# Designing a minibinder against Ten1

The target is the CST complex subunit Ten1 from Schizophyllaceae, possibly a single domain of it: MPQQERATTTTISSISEAHLGRKLRVAGRLLSYDLPTCLGRVCSKEAAVLVDLSLCAGPWIRDALQGCVMVTGYLEALEKGATVPTVAGRFAAPHPDPRIVLRALLARATPDLDIGLWDKAVGAAHETSEEQFPS

The starting design is a helical minibinder of 64 residues: MLDEEIREEIREAERYAEKLIRILKRIFRRLNDGDSPPSKLVAIMYRAAVNLVEDLYEILELNQ

Modelled complex:
């Protein structure tokens, strides 16, 4: 194996505390980004996850807002007292679990990705048990 | 650290995989039945191709 651990491809809706410490790859729309904390909210349908983009920050993030992004990183527990980024209004839906954060090692805009097809293919692999090829 | 020749070959592989992704998406849309066995296979191949591109990109970005 290369030095890098292979990421598990996961739908945003299936992320839970069971994934803590694992390297995940997720795709979704970047709905908001909080500059002071470097926390973004990435969503698919009715689910969202907090993403720490501090290692990947750059001007590309402004252009990626409301667009599709792909994030690879480790799911970590968020320190107690951490503040969930505020969006227009008081915590616009969807609301991410504030106790966990995906610490991005790699993130980029993927405007050509079909999130629906991606979620369908990823979700199918979870439900039918893993085959060797899909991971 | 990867040498530049290897990095360029990785970029070339990424470009071919991106083209494959676009073709697989087009095929899936034309099959017009997301639950048929051919549609399921194309979706699985789409996922695999997207992950290939992301793995290649990760190699380039994390081994500069």

The site on the target combines a largely nonpolar helix face (Leu117, Trp118, Ala121, Val122) with strands bearing Lys23, Arg25, Met70, Leu106 and Arg108. Nearby loops supply Arg6, Thr9, Leu113 and Asp114. The binder's second helix runs across this surface, with its first helix alongside.

Nothing here rests on measurement, since every structure and effect is a prediction. Substitutions are always in the binder, and each variant is compared with the parent, the best design so far.

1. Tyr46, on the second helix, lies against target Leu113 and Leu117 and hydrogen-bonds to the backbone of Asp114. What does Tyr46Thr do? It is predicted to impair binding greatly, and the variant cannot be placed reliably. Threonine is probably too short to cover the leucines or reach that backbone.

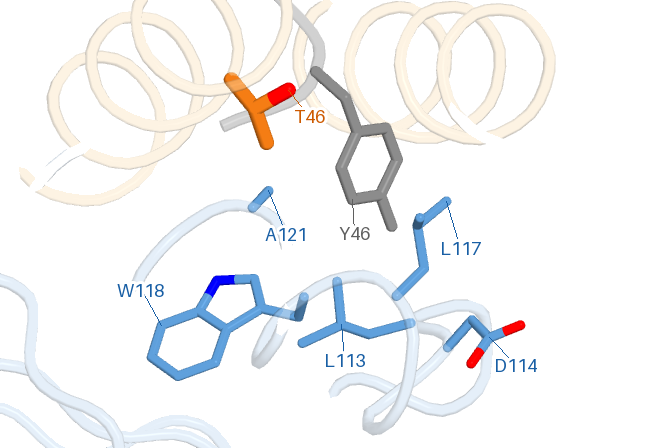
Tyr46Thr near target Leu113, Asp114 and Leu117, with the old side chain gray, the new one orange and target residues blue. Only one of the repeated predictions is pictured each time, with dashes for its possible hydrogen bonds; the text goes by what most predictions agree on, which may be fewer bonds.

2. Farther along that helix, Asp55 forms salt bridges with target Arg6 and Arg25. How does Asp55Tyr fare? It underperforms in silico, with no dependable binding mode. The likely cost is replacing a compact negative charge between arginines with a bulky neutral ring.

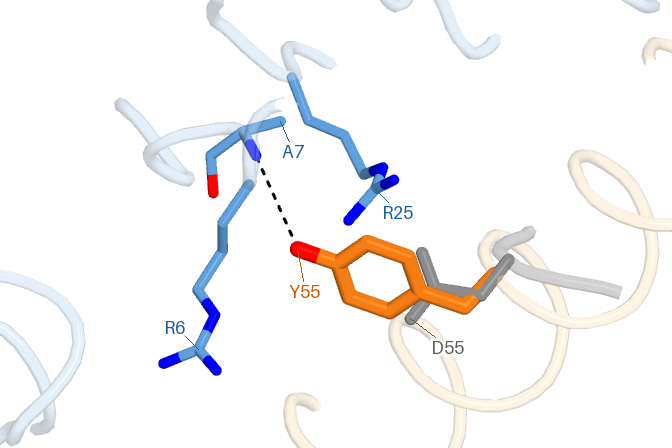
Asp55Tyr beside target Arg6 and Arg25.

3. Arg47, on the second helix, rests against target Ala121 and Val122. What follows from Arg47Phe? Predicted binding is essentially unchanged. The ring keeps those neighbors and adds target Thr9, Trp118 and Ala125, while binder Ile44 reaches Ala124 and Tyr46 reaches Trp118. More contact does not necessarily make a better design.

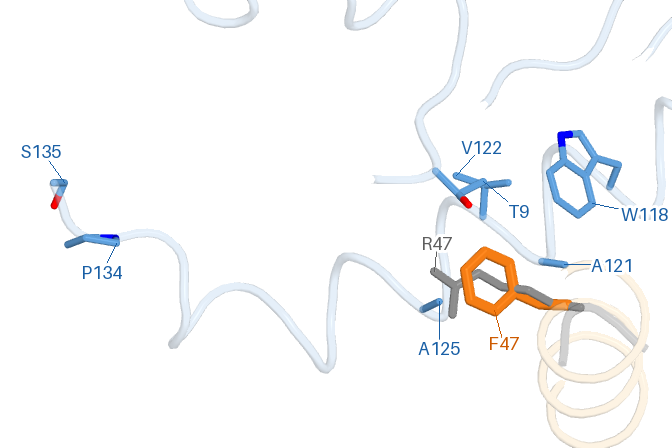
Arg47Phe among target Trp118, Ala121, Val122 and Ala125.

4. Neighboring Ala48 has no lasting contact with the target. What is the effect of Ala48Leu? The prediction stays level. Leucine finds no stable partner either, so its extra nonpolar surface apparently goes unused.

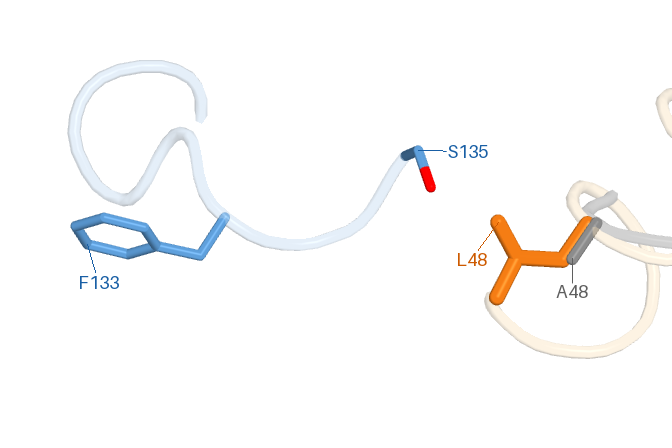
Ala48Leu with target Phe133 and Ser135.

5. Asn51, midway along the second helix, hydrogen-bonds to target Thr9 and Arg25 and touches Trp118. How does Asn51Trp compare? Predicted binding is weaker, and the placement becomes uncertain. Tryptophan probably cannot reproduce the small amide's hydrogen bonds and may crowd the space.

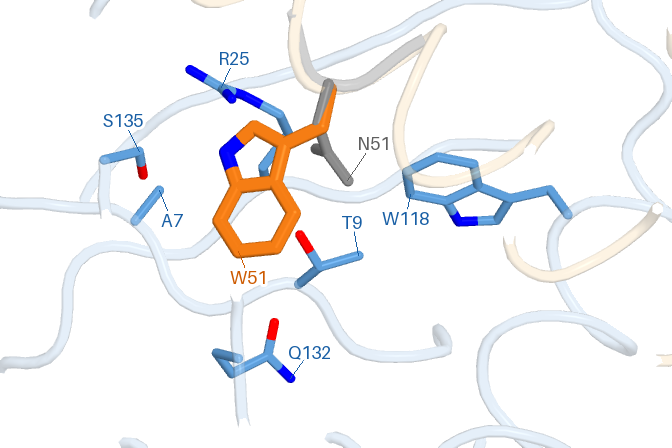
Asn51Trp near target Thr9, Arg25 and Trp118.

6. Glu14, on the first helix, pairs with target Arg108, which binder Val53 only grazes. What happens when Glu14Gln and Val53Gln accompany Asn51Ala, at the hydrogen-bonding position just examined? The variant comes out behind in the prediction. Gln14 has no stable partner, Ala51 merely brushes target Arg25, and Gln53 still grazes Arg108. Binder Glu58 also loses its salt bridge to Arg25. A thinner polar network is a plausible cause, though no single substitution can be blamed.

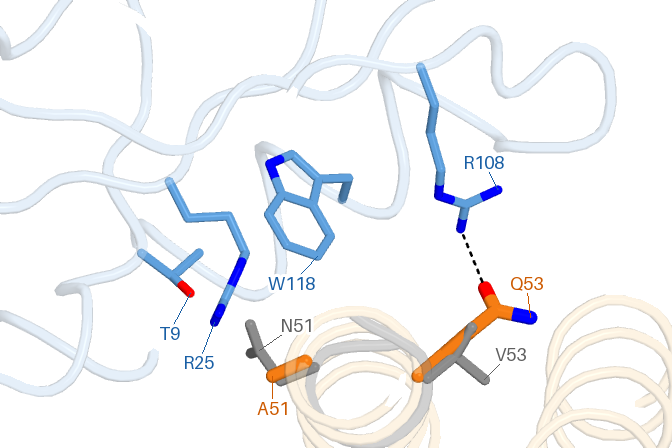
Asn51Ala and Val53Gln with target Thr9, Arg25, Arg108 and Trp118.

7. Ile59, late in the second helix, makes no persistent target contact. Where does Ile59Tyr leave the design? It performs on a par with the parent in silico. Tyrosine stays unengaged too, although binder Tyr46 picks up target Trp118.

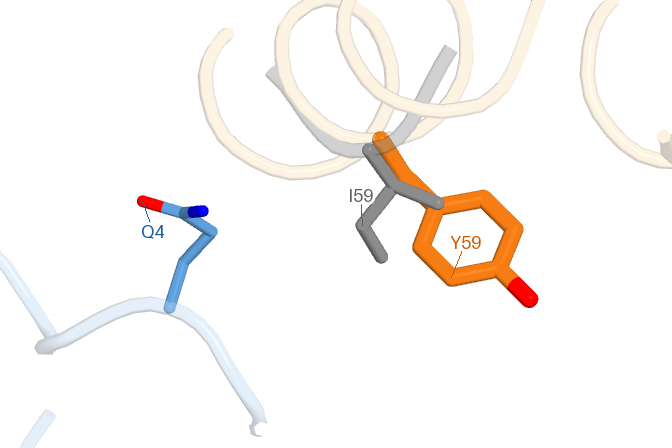
Ile59Tyr near target Gln4.

8. What about Ile59Phe, the same ring without its hydroxyl? Predicted binding again holds steady. Phe59 has no lasting partner, though new hydrogen bonds link binder Arg47 to the target's Ala121 backbone and the binder's Asn51 backbone to target Arg25. Position 59 seems to lie outside the working interface.

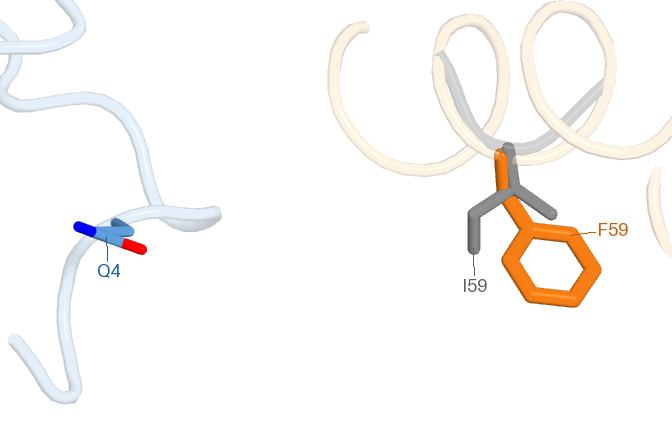
Ile59Phe near target Gln4.

9. Binder Glu14 pairs with target Arg108, binder Lys25 hydrogen-bonds to the target's Asp112 backbone, and Tyr46 covers the target's leucines. What do Glu14Asn, Lys25Arg and Tyr46Ile do together? They are predicted to diminish binding sharply, leaving no trustworthy pose. Losing the tyrosine could be enough, as variant 1 suggests, but the other substitutions may contribute.

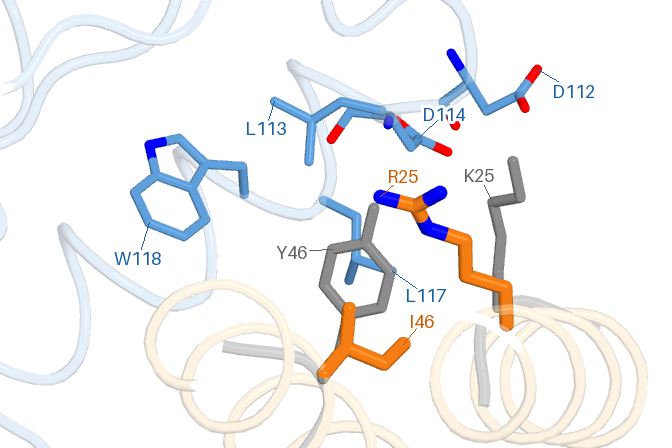
Tyr46Ile and Lys25Arg, overlaid on the parent's pose, with target Asp112, Leu113, Asp114 and Leu117.

10. Arg15, on the first helix, has no regular partner on the target. How does Arg15Ala turn out? It makes no real difference to the prediction. Alanine is equally uninvolved, as expected away from the interface.

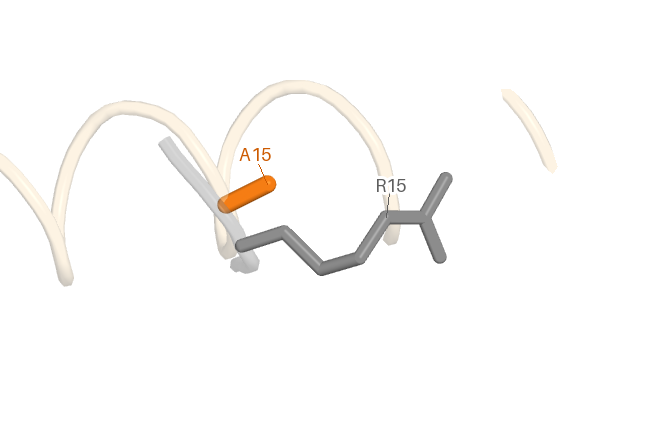
Arg15Ala, with no target residue close enough to draw.

11. Glu58, on the second helix, forms salt bridges with target Lys23 and Arg25 and touches Leu106. What results from Glu58Arg combined with Glu14Asp, at the partner of target Arg108, and Ile59Gly, at an unengaged position? Predicted binding is much weaker, and the complex cannot be modelled with confidence. Arginine probably repels the basic patch and glycine may loosen the helix, but their effects cannot be separated.

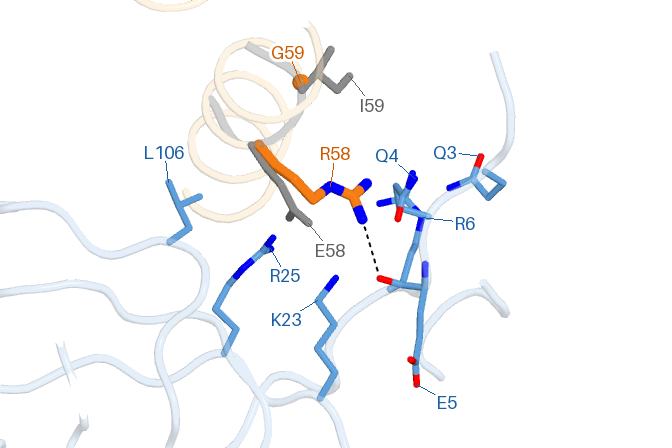
Glu58Arg and Ile59Gly near target Lys23, Arg25 and Leu106.

12. Tyr57, on the second helix, leans on target Leu106 and Arg108. What does Tyr57Glu change? The variant roughly ties with the parent in silico. Glu57 keeps touching Arg108 and forms a salt bridge with it, while both it and binder Glu58 are out of contact with Leu106. The new charge pair may offset the lost packing.

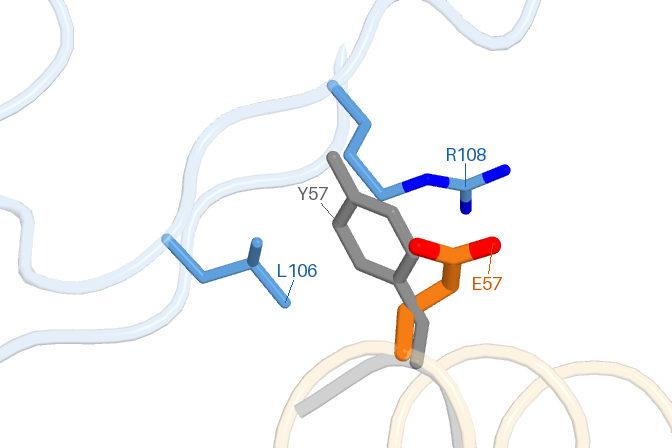
Tyr57Glu beside target Leu106 and Arg108.

13. Glu54, on the second helix, touches target Arg25 and Met70 and, like Glu14, pairs with Arg108. Arg29, on the first helix, pairs with target Asp114. How do Glu14Lys, Arg29Gln and Glu54Arg fare together? They come out far behind in the prediction, without a credible pose. Positive charges facing target Arg108 are the likeliest explanation, although none of these substitutions is tested alone.

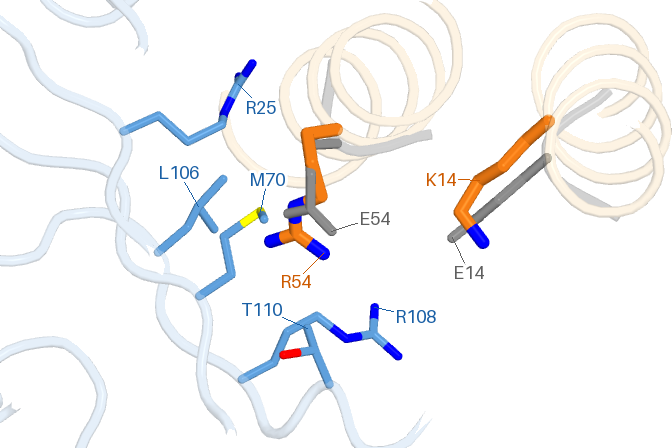
Glu54Arg and Glu14Lys with target Arg25, Met70 and Arg108.

14. Phe28, on the first helix, contacts target Leu117 and Lys120. What comes of Phe28Val? Predicted binding is about the same. Valine gives up Lys120 but keeps Leu117, suggesting that a modest nonpolar group suffices here.

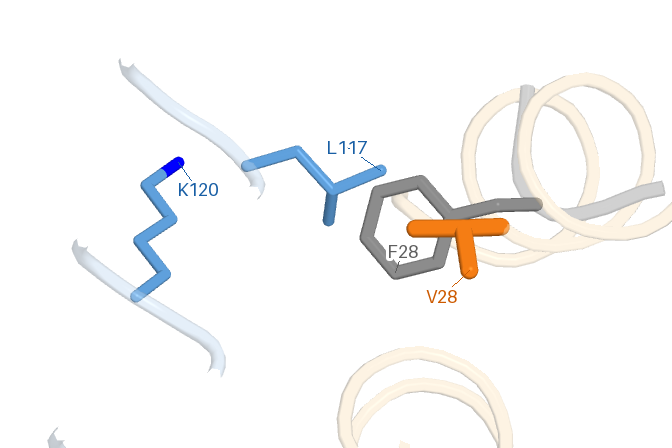
Phe28Val beside target Leu117 and Lys120.

15. Arg47 still rests against target Ala121 and Val122. What does Arg47Ala do? It is predicted to improve binding, and the variant becomes the parent. Ala47 touches target Trp118 instead. A small, helix-favoring residue may let the helices settle together more easily. Since phenylalanine gave no gain, removing the charge alone seems insufficient.

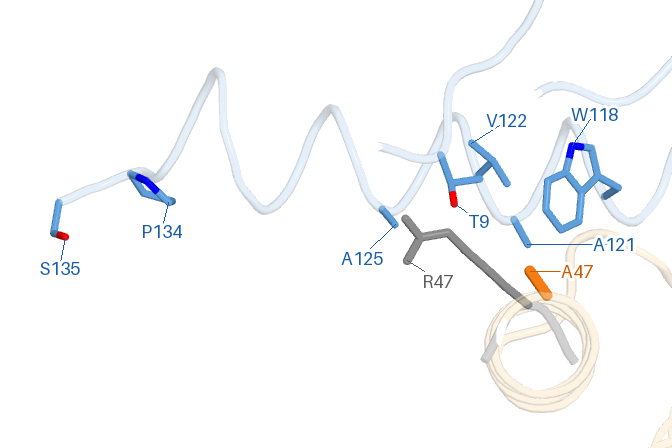
Arg47Ala among target Trp118, Ala121 and Val122.

16. One turn away, Ala43 touches target Ala121. How does Ala43Leu compare with the new parent? It outperforms it in silico and is carried forward. Leucine spans target Leu117, Lys120, Ala121 and Ala124, and binder Ala47 now meets Ala121. Filling this shallow surface apparently outweighs the links lost from binder Lys25, Asp35 and Tyr46 to the target's Asp112 backbone, Lys120 and Leu113, respectively.

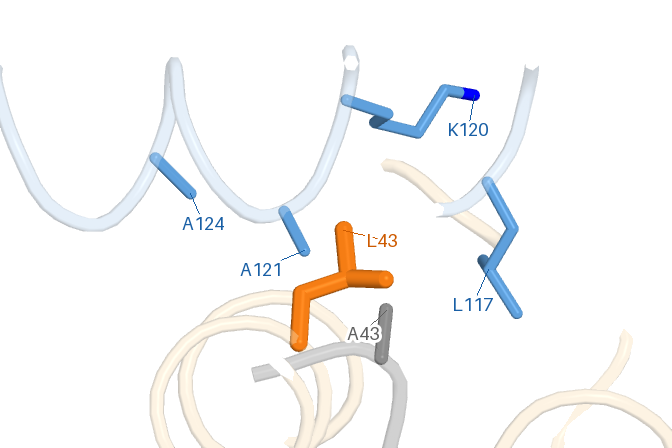
Ala43Leu with target Leu117, Lys120, Ala121 and Ala124.

17. Phe28 now touches target Leu117, Asn32 sits in a binder loop without a target partner, and Val50, on the second helix, contacts target Leu113 and Trp118. What do Phe28Tyr, Asn32Pro and Val50Ile do together? They are predicted to boost binding, and all three enter the parent. Tyr28 keeps Leu117, Pro32 stays unengaged, and Ile50 retains only Trp118. Binder Lys40 gains a salt bridge with target Glu127 and Ile44 reaches Ala125, while Glu14 parts from Arg108. Proline may stiffen the loop and isoleucine may adjust the fit, but the credit belongs to the set.

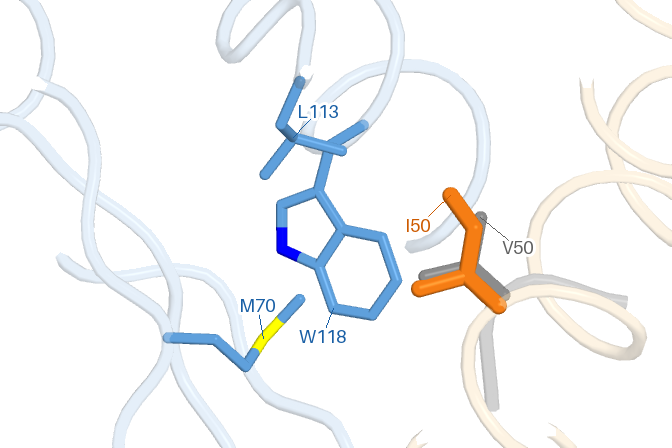
Val50Ile near target Met70, Leu113 and Trp118.

18. Ile44, on the second helix, now lies against target Ala124, Ala125 and Thr128. What is the effect of Ile44Val? The prediction hardly moves, and the parent stays. Valine keeps only Ala124, and binder Asn51 loses its hydrogen bond to target Thr9. The contacts do not explain why these losses are tolerated.

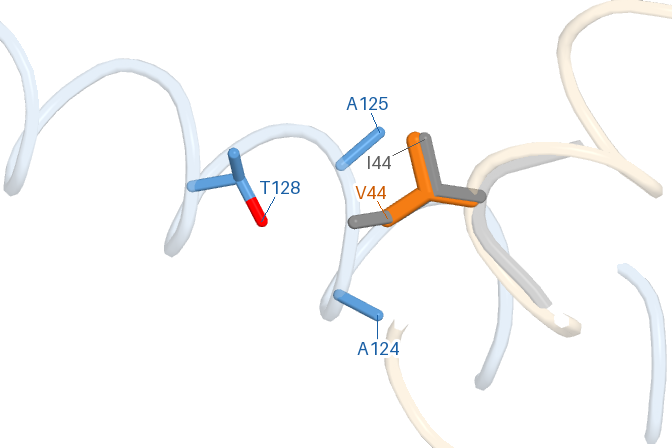
Ile44Val beside target Ala124, Ala125 and Thr128.

19. Arg29 pairs with target Asp114, Pro38 at the start of the second helix has no target partner, and Glu61 near its end touches target Leu106. How do Arg29Glu, Pro38Ala and Glu61Lys fare? Predicted binding is comparable, so the parent is retained. Glu29 loses the salt bridge, Ala38 remains unengaged, and Lys61 still touches Leu106. These charges seem peripheral, though opposing effects could cancel.

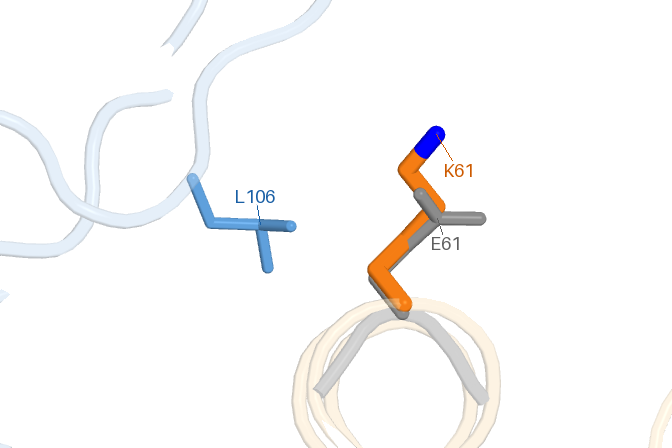
Glu61Lys beside target Leu106.

The best design is variant 17, which carries Phe28Tyr, Asn32Pro, Ala43Leu, Arg47Ala and Val50Ile. It comes out far ahead of the starting design in the prediction, with a confidently modelled interface: MLDEEIREEIREAERYAEKLIRILKRIYRRLPDGDSPPSKLVLIMYAAAINLVEDLYEILELNQ

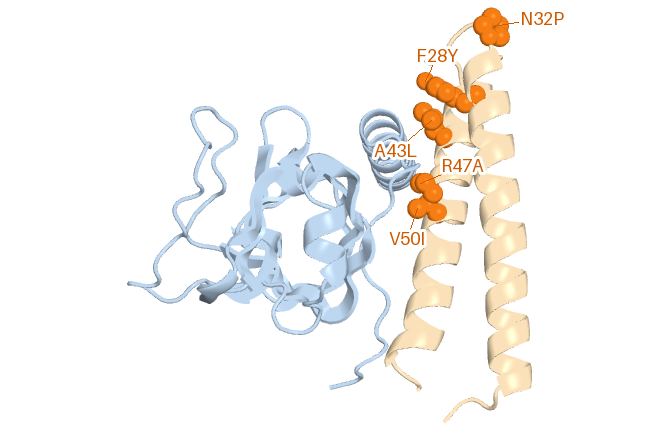
The final complex, with the target pale blue, the binder pale orange and side chains that differ from the start as orange spheres.

Against the target's helix, the predictions favor nonpolar side chains of well-matched size: leucine at binder position 43, alanine at 47 and tyrosine at 46, which lies against target Leu117 and Ala121 in the final model. Binder Ile50 on target Trp118 and Tyr28 on Leu117 complete this face, although they and Pro32 are supported only as a group.

Against the target's basic patch, the predictions favor the binder's acids: Asp55 facing Arg6 and Arg25 and, on evidence from combined substitutions, Glu54 facing Arg108 and Glu58 facing Lys23 and Arg25. Beside them, the small polar Asn51 suits target Thr9 and Arg25. Binder positions 15, 48 and 59 offer no predicted gain from the single substitutions tried, while 44 and 57 accept some variation. The changes to avoid are shorter, branched residues at 46, bulky rings at 51 or 55, and probably positive charges at 54 or 58.